# Mutating a nanobody against a RelE/ParE family toxin

The surface covered by this nanobody runs from the target's N-terminal strand across two helices, mixing hydrophobic side chains with charged and polar ones. The target is a type II toxin-antitoxin system RelE/ParE family toxin from Cytophagales. All structures and outcomes here are predictions from a structural model, plausible but not experimentally verified.

Target sequence: MNYDVILSDGFKRKFKSLSKKYRSLNGELAELISSLEENPNQGTSLGQRCYKIRLSIRSKSTGKSGGARIITYVVTEDEQVILLTIYDKKDKANLEPGELDQLLNDSAE

Starting nanobody: QVQLQESGGGTVQPGGSLKLSCSAAPESFSSLQTMGWFRQAPGQEREFVAGIFLDLGITYYADSVKGRFTISRDNAMNAVYLQMNSVKAEDTAVYYCAARLTYSSGLGGPGKAYWGQGTQVTVSS

Predicted structure:
């Protein structure tokens, strides 16, 4: 049983910004989407059927890995996983209080 | 249902070029998230060639065609194109356009996408 992957508008905007800094990000997202279709419950649970997934990204100049975080929401009744947001761990350590609820409300469309 | 219309197939000499096109009705095209091309040679499984995440503009390619093929989109014509350059005998196949309402790396296979009927590309001297 394969899940459909949905990218929220907020995710798309943030992804476009980050992809300008990290050339490997496009490939990493494509691989993650394929993996989520088979296994939607990846990463650390945040509650409310949301997960935090760590994504390796590579610097253009050094080849060394950095880290991005993707927040997902799994809708088992619809067999969908929604990518809510993405951020660079250097810019943001954790979601702020209430931020998960806001992301979920914004994705309800 | 999404209806895909392919065109541009034909016979081309080794080293030559050919451009494939795949279009959909405007209302269908606006809802698509991923489009791409697969190919199938006689006696082989259908294999991924190239794809594009339409909203993001991200293109990705099978290793066997990198540097020779280019996928692009034309929102005015509600279409994607596969520009095939420096073609080789092993590029001979039926080429299928594929599209999805969701994002995919192209690993989903025939049952997970809308498919065109296919267009034959023959590379012969």

Numbering is sequential along each chain, without an antibody numbering scheme. The nanobody engages the target mainly through two loops, CDR2 and CDR3. Each trial is compared with the reference, the best design up to that point.

## Trial 1: F53L

Note on F53L: predicted binding stays put. In CDR2, F53 packs against the target's helical residues A30 and I33. The smaller leucine makes no lasting contact, the pose shifts, and the binder's K112 leaves target N2. The ring appears dispensable, but the starting design remains the reference.

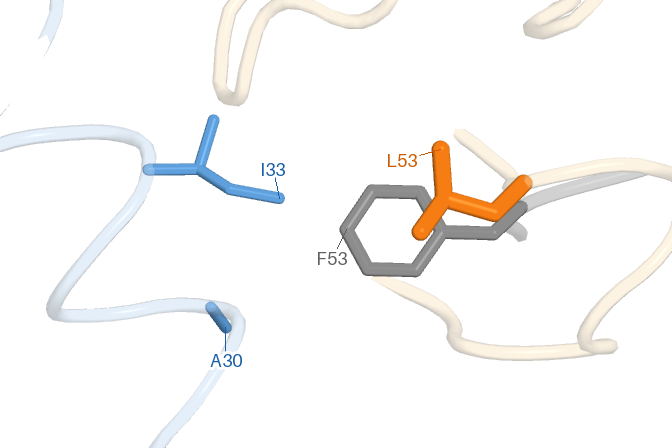
F53L beside target A30 and I33, with the old side chain in gray, the new one in orange and target residues in blue. Dashes in these pictures mark polar contacts in a single prediction; the text follows the consensus of the predictions, so the two can differ.

## Trial 2: R100Y, Y103P and S105A

Where R100Y, Y103P and S105A are made in CDR3, predicted affinity climbs. Position 100 gives up salt bridges to target D4 and E37. Proline at 103, lacking an amide hydrogen, loses the backbone hydrogen bond to target V5 and keeps L7 but not K12. A105 trades a hydrogen bond to target S34 for packing on I33 as well as A30.

The binder's K112 leaves target N2, while its L107 gains packing on target A30 and E31 and a backbone bond to S34. Added nonpolar contact may outweigh the polar losses, though no single mutation can be credited. This design becomes the reference.

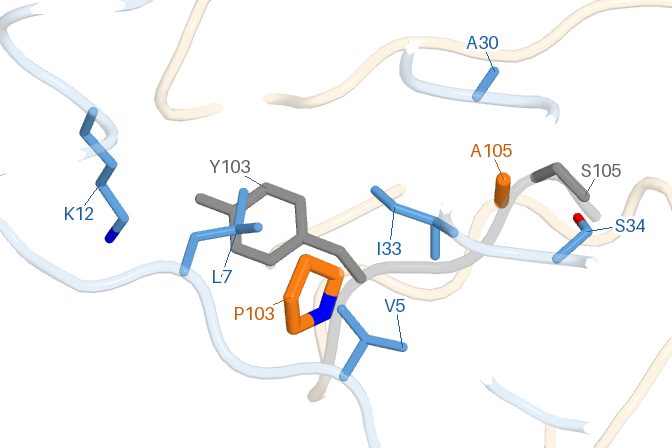
Y103P and S105A with target V5, L7, K12, A30, I33 and S34.

## Trial 3: L56F

With L56F, the binder is predicted to grip the target less well. L56 in CDR2 lies against target K12 and F15, whereas the variant has no reliable pose. A rigid ring may fit this part of the helix less readily than leucine, which is retained.

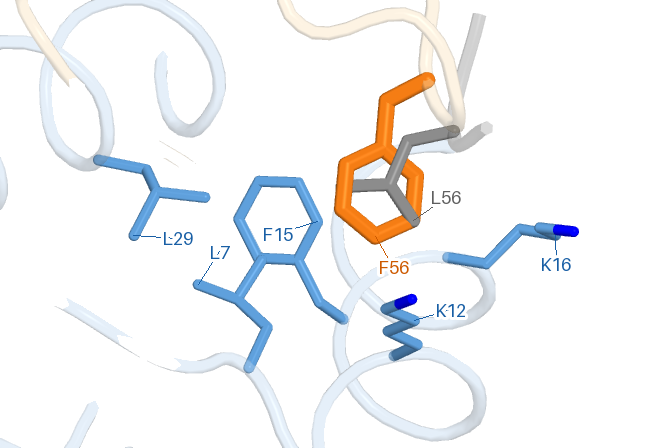
L56F with target L7, K12, F15, K16 and L29.

## Trial 4: Y60F and P103F

For Y60F and P103F together, predicted binding stays put. F60 in CDR2 packs on target A30 as tyrosine does. F103 keeps target L7, adds K12 and restores the backbone bond to V5. The binder's Q33, D55 and A105 gain polar contacts with target K12, K16 and E37, respectively, but A105 and L107 lose packing on the A30 helix. Gains and losses seem to cancel, and the reference stands.

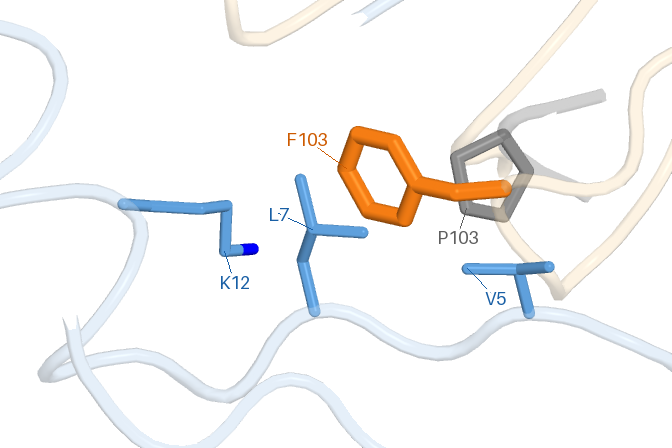
P103F with target V5, L7 and K12.

## Trial 5: I58W, Y60M and P103W

Where I58W, Y60M and P103W are combined, predicted affinity falls sharply. In the reference, I58 covers target F15 and N26, Y60 meets A30, and P103 meets L7. The variant cannot be placed with confidence and is discarded. Two tryptophans may overcrowd the interface, although the loss cannot be assigned to either.

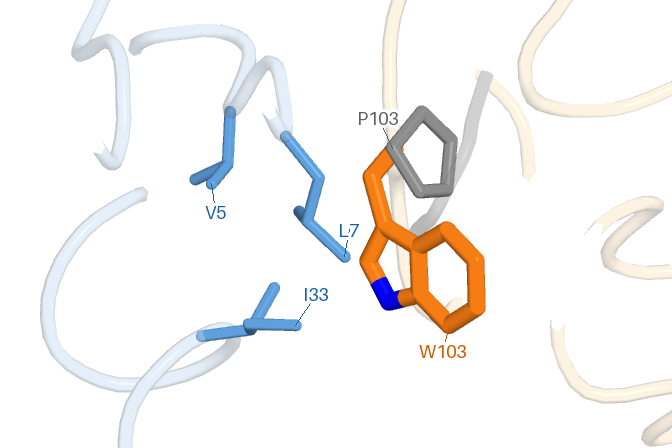
P103W with target V5, L7 and I33.

## Trial 6: F53Y, D55Y and T59N

With F53Y, D55Y and T59N, the modelled grip is far worse. These CDR2 mutations add a hydroxyl near target A30 and I33, remove the charge paired with K12, and alter a residue that only grazes N26. No dependable pose emerges. The lost salt bridge is one plausible cause, and none of the three is kept.

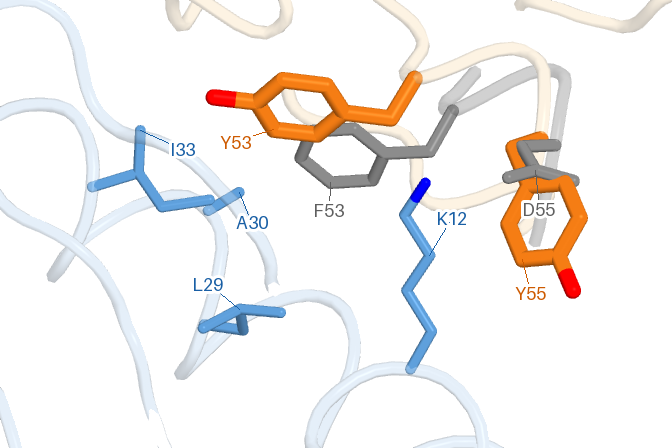
F53Y and D55Y with target K12, L29, A30 and I33.

## Trial 7: L56E

Note on L56E: predicted binding goes down steeply. Glutamate might seem suited to the nearby target lysines, but it replaces a leucine packed on F15 and K12, and the pose becomes uncertain. Burying a carboxylate against an aromatic ring probably costs more than charge attraction repays. Leucine stays.

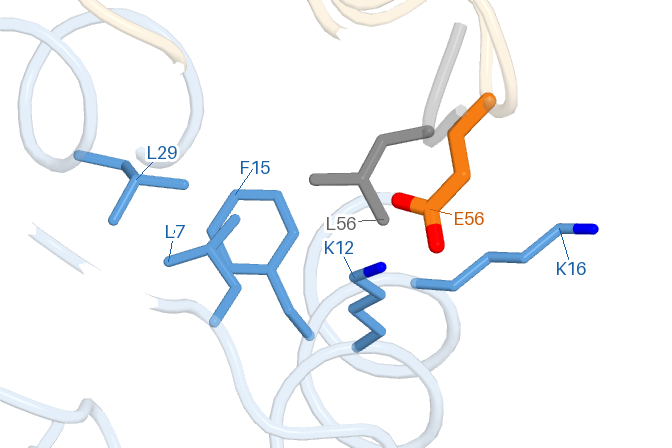
L56E laid onto the reference pose, with target L7, K12, F15, K16 and L29.

## Trial 8: P103Y and S104T

Where P103Y and S104T are made, predicted affinity is preserved. Y103 keeps target L7 and adds packing and a hydrogen bond with K12. T104, which still has a hydroxyl, maintains serine's bond to target E37. The binder's L107 loses its backbone bond to target S34, perhaps offsetting the gain. The reference is unchanged.

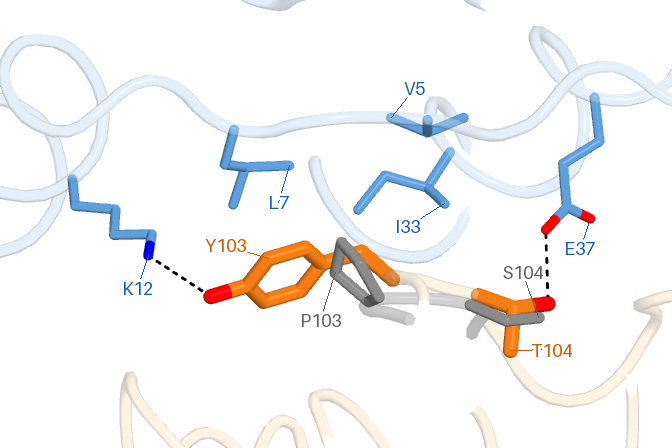
P103Y and S104T with target V5, L7, K12, I33 and E37.

## Trial 9: D55L, S104G and A105M

With D55L, S104G and A105M, the binder is expected to grip far worse. It loses the groups that bond to target K12 and E37, while a longer side chain replaces alanine against A30 and I33. No convincing pose remains to separate these effects, and the variant is dropped.

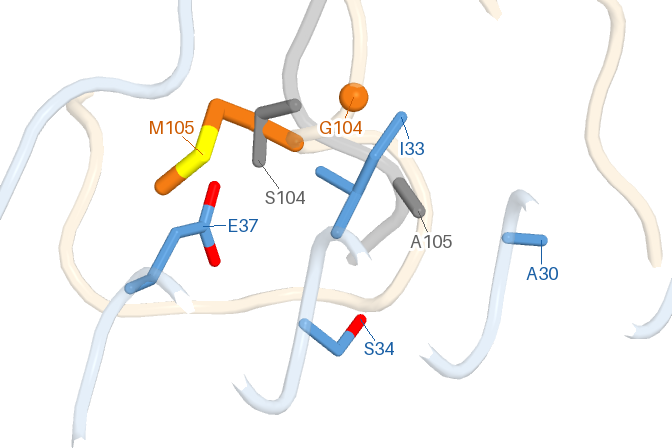
A105M and S104G laid onto the reference pose, with target A30, I33, S34 and E37.

## Trial 10: F53L, Y60Q and S104A

For F53L, Y60Q and S104A, predicted binding goes down. Two rings that pack on target A30 disappear, along with the hydroxyl bonded to E37, and the pose is unresolved. F53L alone is neutral in the starting design, so the other mutations or the combination may be responsible. The reference holds.

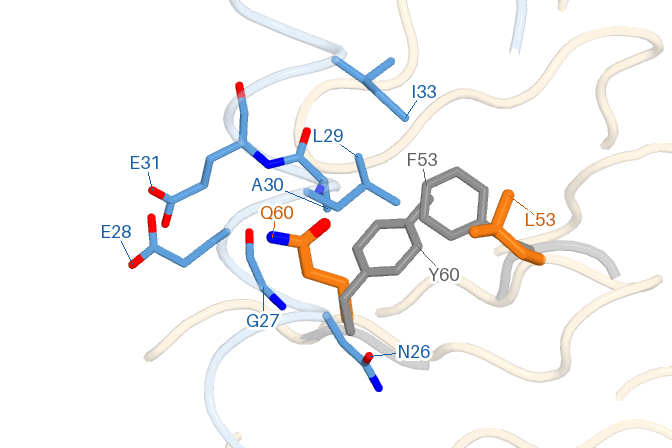
Y60Q and F53L laid onto the reference pose, with target N26 to E31 and I33.

## Trial 11: S104P, A105F and L107E

Where S104P, A105F and L107E are introduced, predicted affinity drops steeply. In the reference, these CDR3 positions contact target A30, E31, I33, S34 and E37. The variant has no trustworthy pose and is set aside. Proline removes the hydroxyl bonded to E37, and glutamate may be repelled by E31, so the result says little about phenylalanine itself.

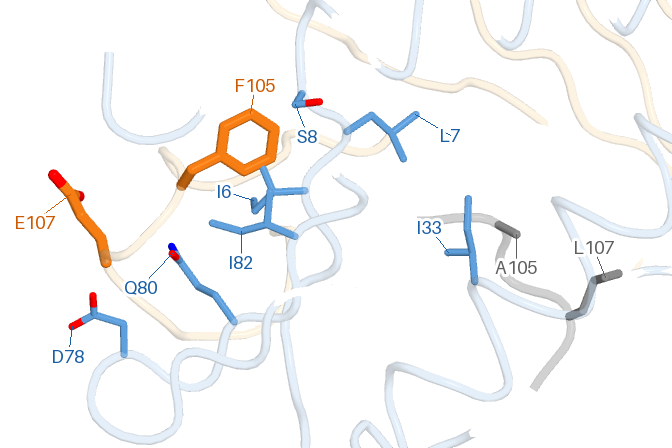
A105F and L107E laid onto the reference pose, with target residues including I6, L7, I33 and D78.

## Trial 12: L56F, Y60K and L107G

With L56F, Y60K and L107G, the predicted grip is much weaker. L56F again alters the contact with target K12 and F15, while the others replace packing on A30 with a charge and a gap. The pose is undetermined. Since L56F alone costs less, the other mutations probably add to the loss. None is retained.

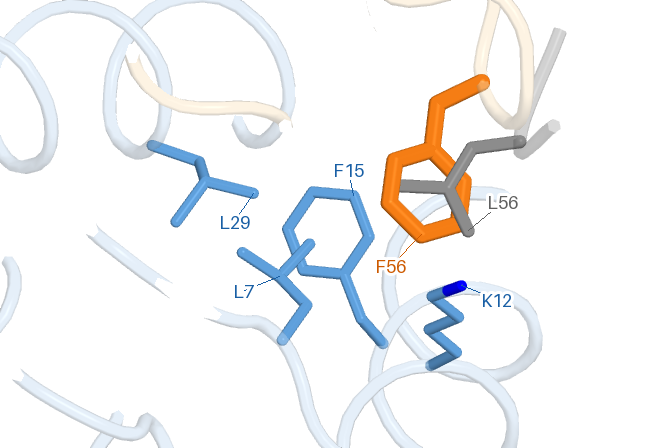
L56F with target L7, K12, F15 and L29.

## Trial 13: Y60P

Note on Y60P: computed binding goes down sharply. The ring resting on target A30 is removed, and no credible pose is found. Proline also restricts the backbone and may distort the end of CDR2. Tyrosine is kept.

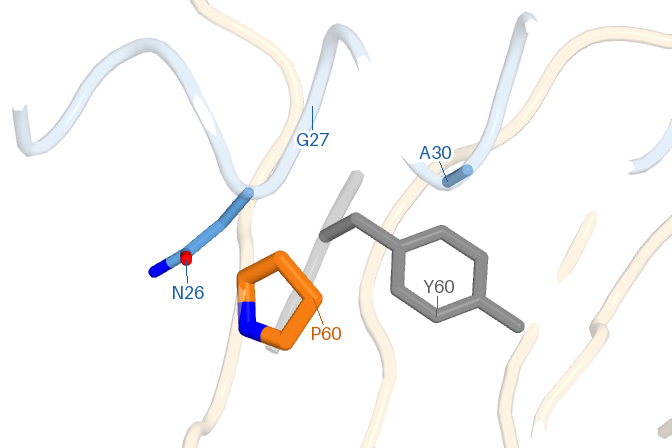
Y60P with target N26, G27 and A30.

## Trial 14: L107F

Where L107F is made, predicted affinity holds level. F107 still packs on target A30 but loses leucine's contacts with E31 and S34, and the binder's P103 leaves target L7. These losses do not explain the neutral result. The reference keeps leucine.

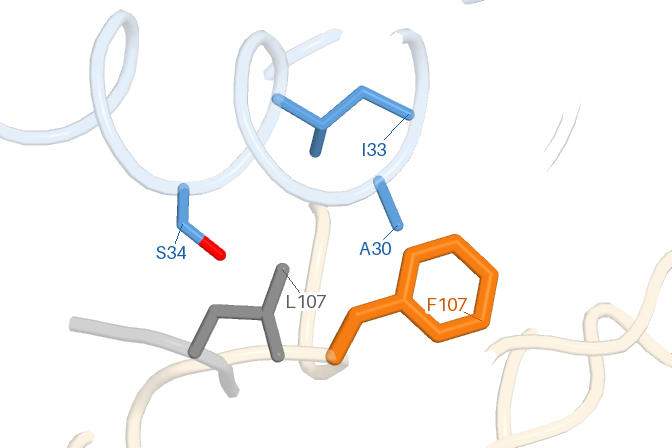
L107F with target A30, I33 and S34, the old binder laid onto the new pose.

## Trial 15: P103H and A105F

With P103H and A105F, the binder is predicted to grip the target far better. H103 keeps target L7 and regains the backbone bond to V5. F105 presents a larger hydrophobic face to target A30 and I33, and its backbone bonds to E37.

The pose shifts, and the binder's Y60 now packs on target E31 and S34 and hydrogen bonds to E31. Binder F53, L56 and S104 lose contacts with target A30, K12 and E37, respectively. Anchoring strand and helix together may explain the gain, though neither mutation is tested alone. F105 also appears in trial 11, suggesting that its neighbours matter. This design becomes the reference.

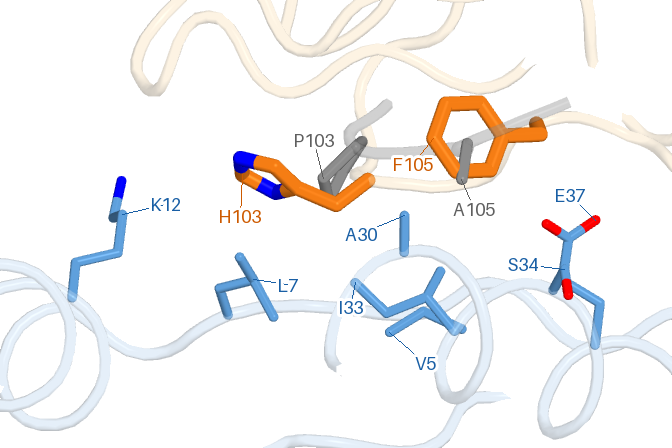
A105F and P103H with target V5, L7, K12, A30, I33, S34 and E37.

## Trial 16: I58V, T102S and G106D

For I58V, T102S and G106D, predicted binding goes down heavily. The first two trim side chains packed on target F15 and N26, and on D4, respectively. The third places an acid where the binder's backbone bonds to target E37, inviting repulsion. Without a reliable pose the cause remains open, and the variant is discarded.

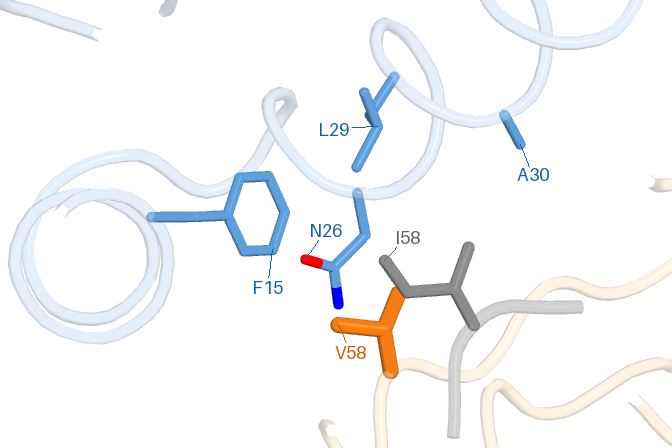
I58V with target F15, N26, L29 and A30.

## Trial 17: F53L

Where F53L is made in the current reference, predicted affinity climbs. F53 packs only on target I33 here, and leucine merely brushes L7 and I33. The gains lie elsewhere: binder L56 packs on target F15, H103 hydrogen bonds to the backbone of target L7, and the G108 backbone bonds to target E37. A mutation that is neutral in trial 1 now helps, perhaps by leaving room for the loops to settle around the binder's F105. It is carried forward.

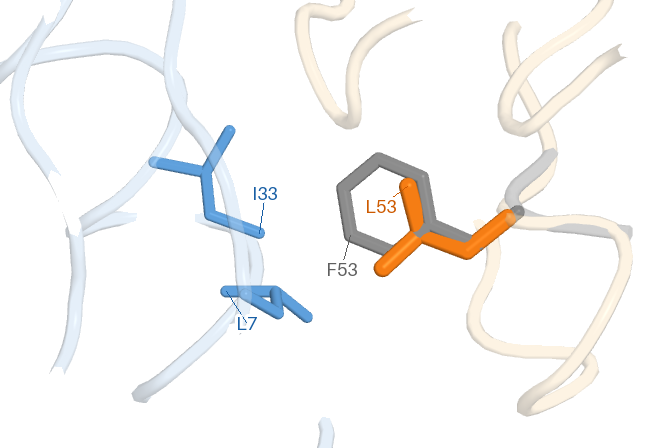
F53L with target L7 and I33.

## Trial 18: F105S, G106E and L107E

With F105S, G106E and L107E, the expected grip is far worse. All three positions bond through their backbones to target E37, while F105 covers A30 and I33, and L107 covers S34. The variant has no assured pose, plausibly because it sheds this packing and brings two acids toward E37. The reference stands.

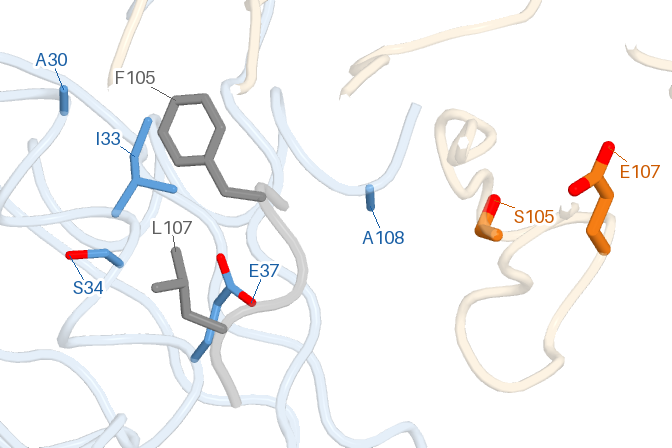
F105S and L107E laid onto the reference pose, with target residues including A30, I33, S34 and E37.

## Trial 19: L53F, H103Y and F105S

Note on L53F, H103Y and F105S: predicted binding goes down. All three restore starting residues, and the pose shifts. F53 regains packing on target A30 and I33. Y103 bonds to target K12 but loses histidine's bonds to V5 and L7, while S105 holds A30 but loses I33 and E37. The binder's Y60 and L56 leave target E31 and F15, despite some regained contacts elsewhere. Weaker anchoring on both strand and helix is a likely reason, and the reversions are not kept.

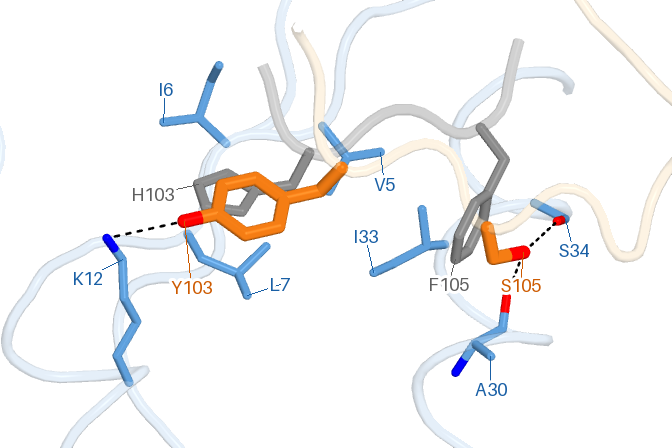
H103Y and F105S with target V5, I6, L7, K12, A30, I33 and S34.

## The final design

The best design comes from trial 17 and differs from the start by F53L, R100Y, Y103H and S105F. Its modelled interface is confident, and its predicted binding is far better than that of the starting nanobody.

Final nanobody: QVQLQESGGGTVQPGGSLKLSCSAAPESFSSLQTMGWFRQAPGQEREFVAGILLDLGITYYADSVKGRFTISRDNAMNAVYLQMNSVKAEDTAVYYCAAYLTHSFGLGGPGKAYWGQGTQVTVSS

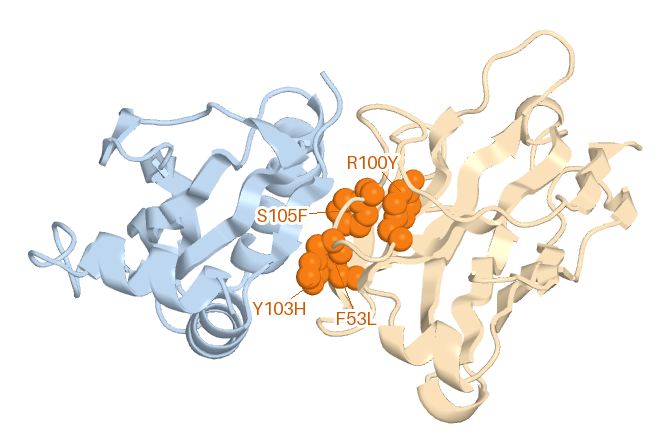
The final complex, with the target in pale blue, the binder in pale orange and side chains that differ from the start as orange spheres.

## What the target wants from a binder

Along the target's strand, the predictions favor histidine at binder position 103, bonding to the backbones of V5 and L7. The binder's T102 and K112 flank it, the first packing on target D4 and I6 and the second pairing with D4.

On the helix spanning target A30 to E37, they favor a large hydrophobic residue at binder position 105, as phenylalanine provides alongside H103. The binder's Y60 supplies packing and hydrogen bonds to target E31 and S34, while the backbone of binder residues 105 to 108 gathers around target E37. Near target K12 and F15, the favored binder residues are an acid at 55 and aliphatic side chains at 56 and 58. Leucine is preferred to phenylalanine at 53 once H103 and F105 are present.

The predictions disfavor glutamate or phenylalanine at binder position 56 and proline at 60. On weaker evidence, drawn only from combined mutations, they also argue against removing the binder's D55 charge or S104 hydroxyl, and against placing acids at 106 or 107, close to the target's own glutamates.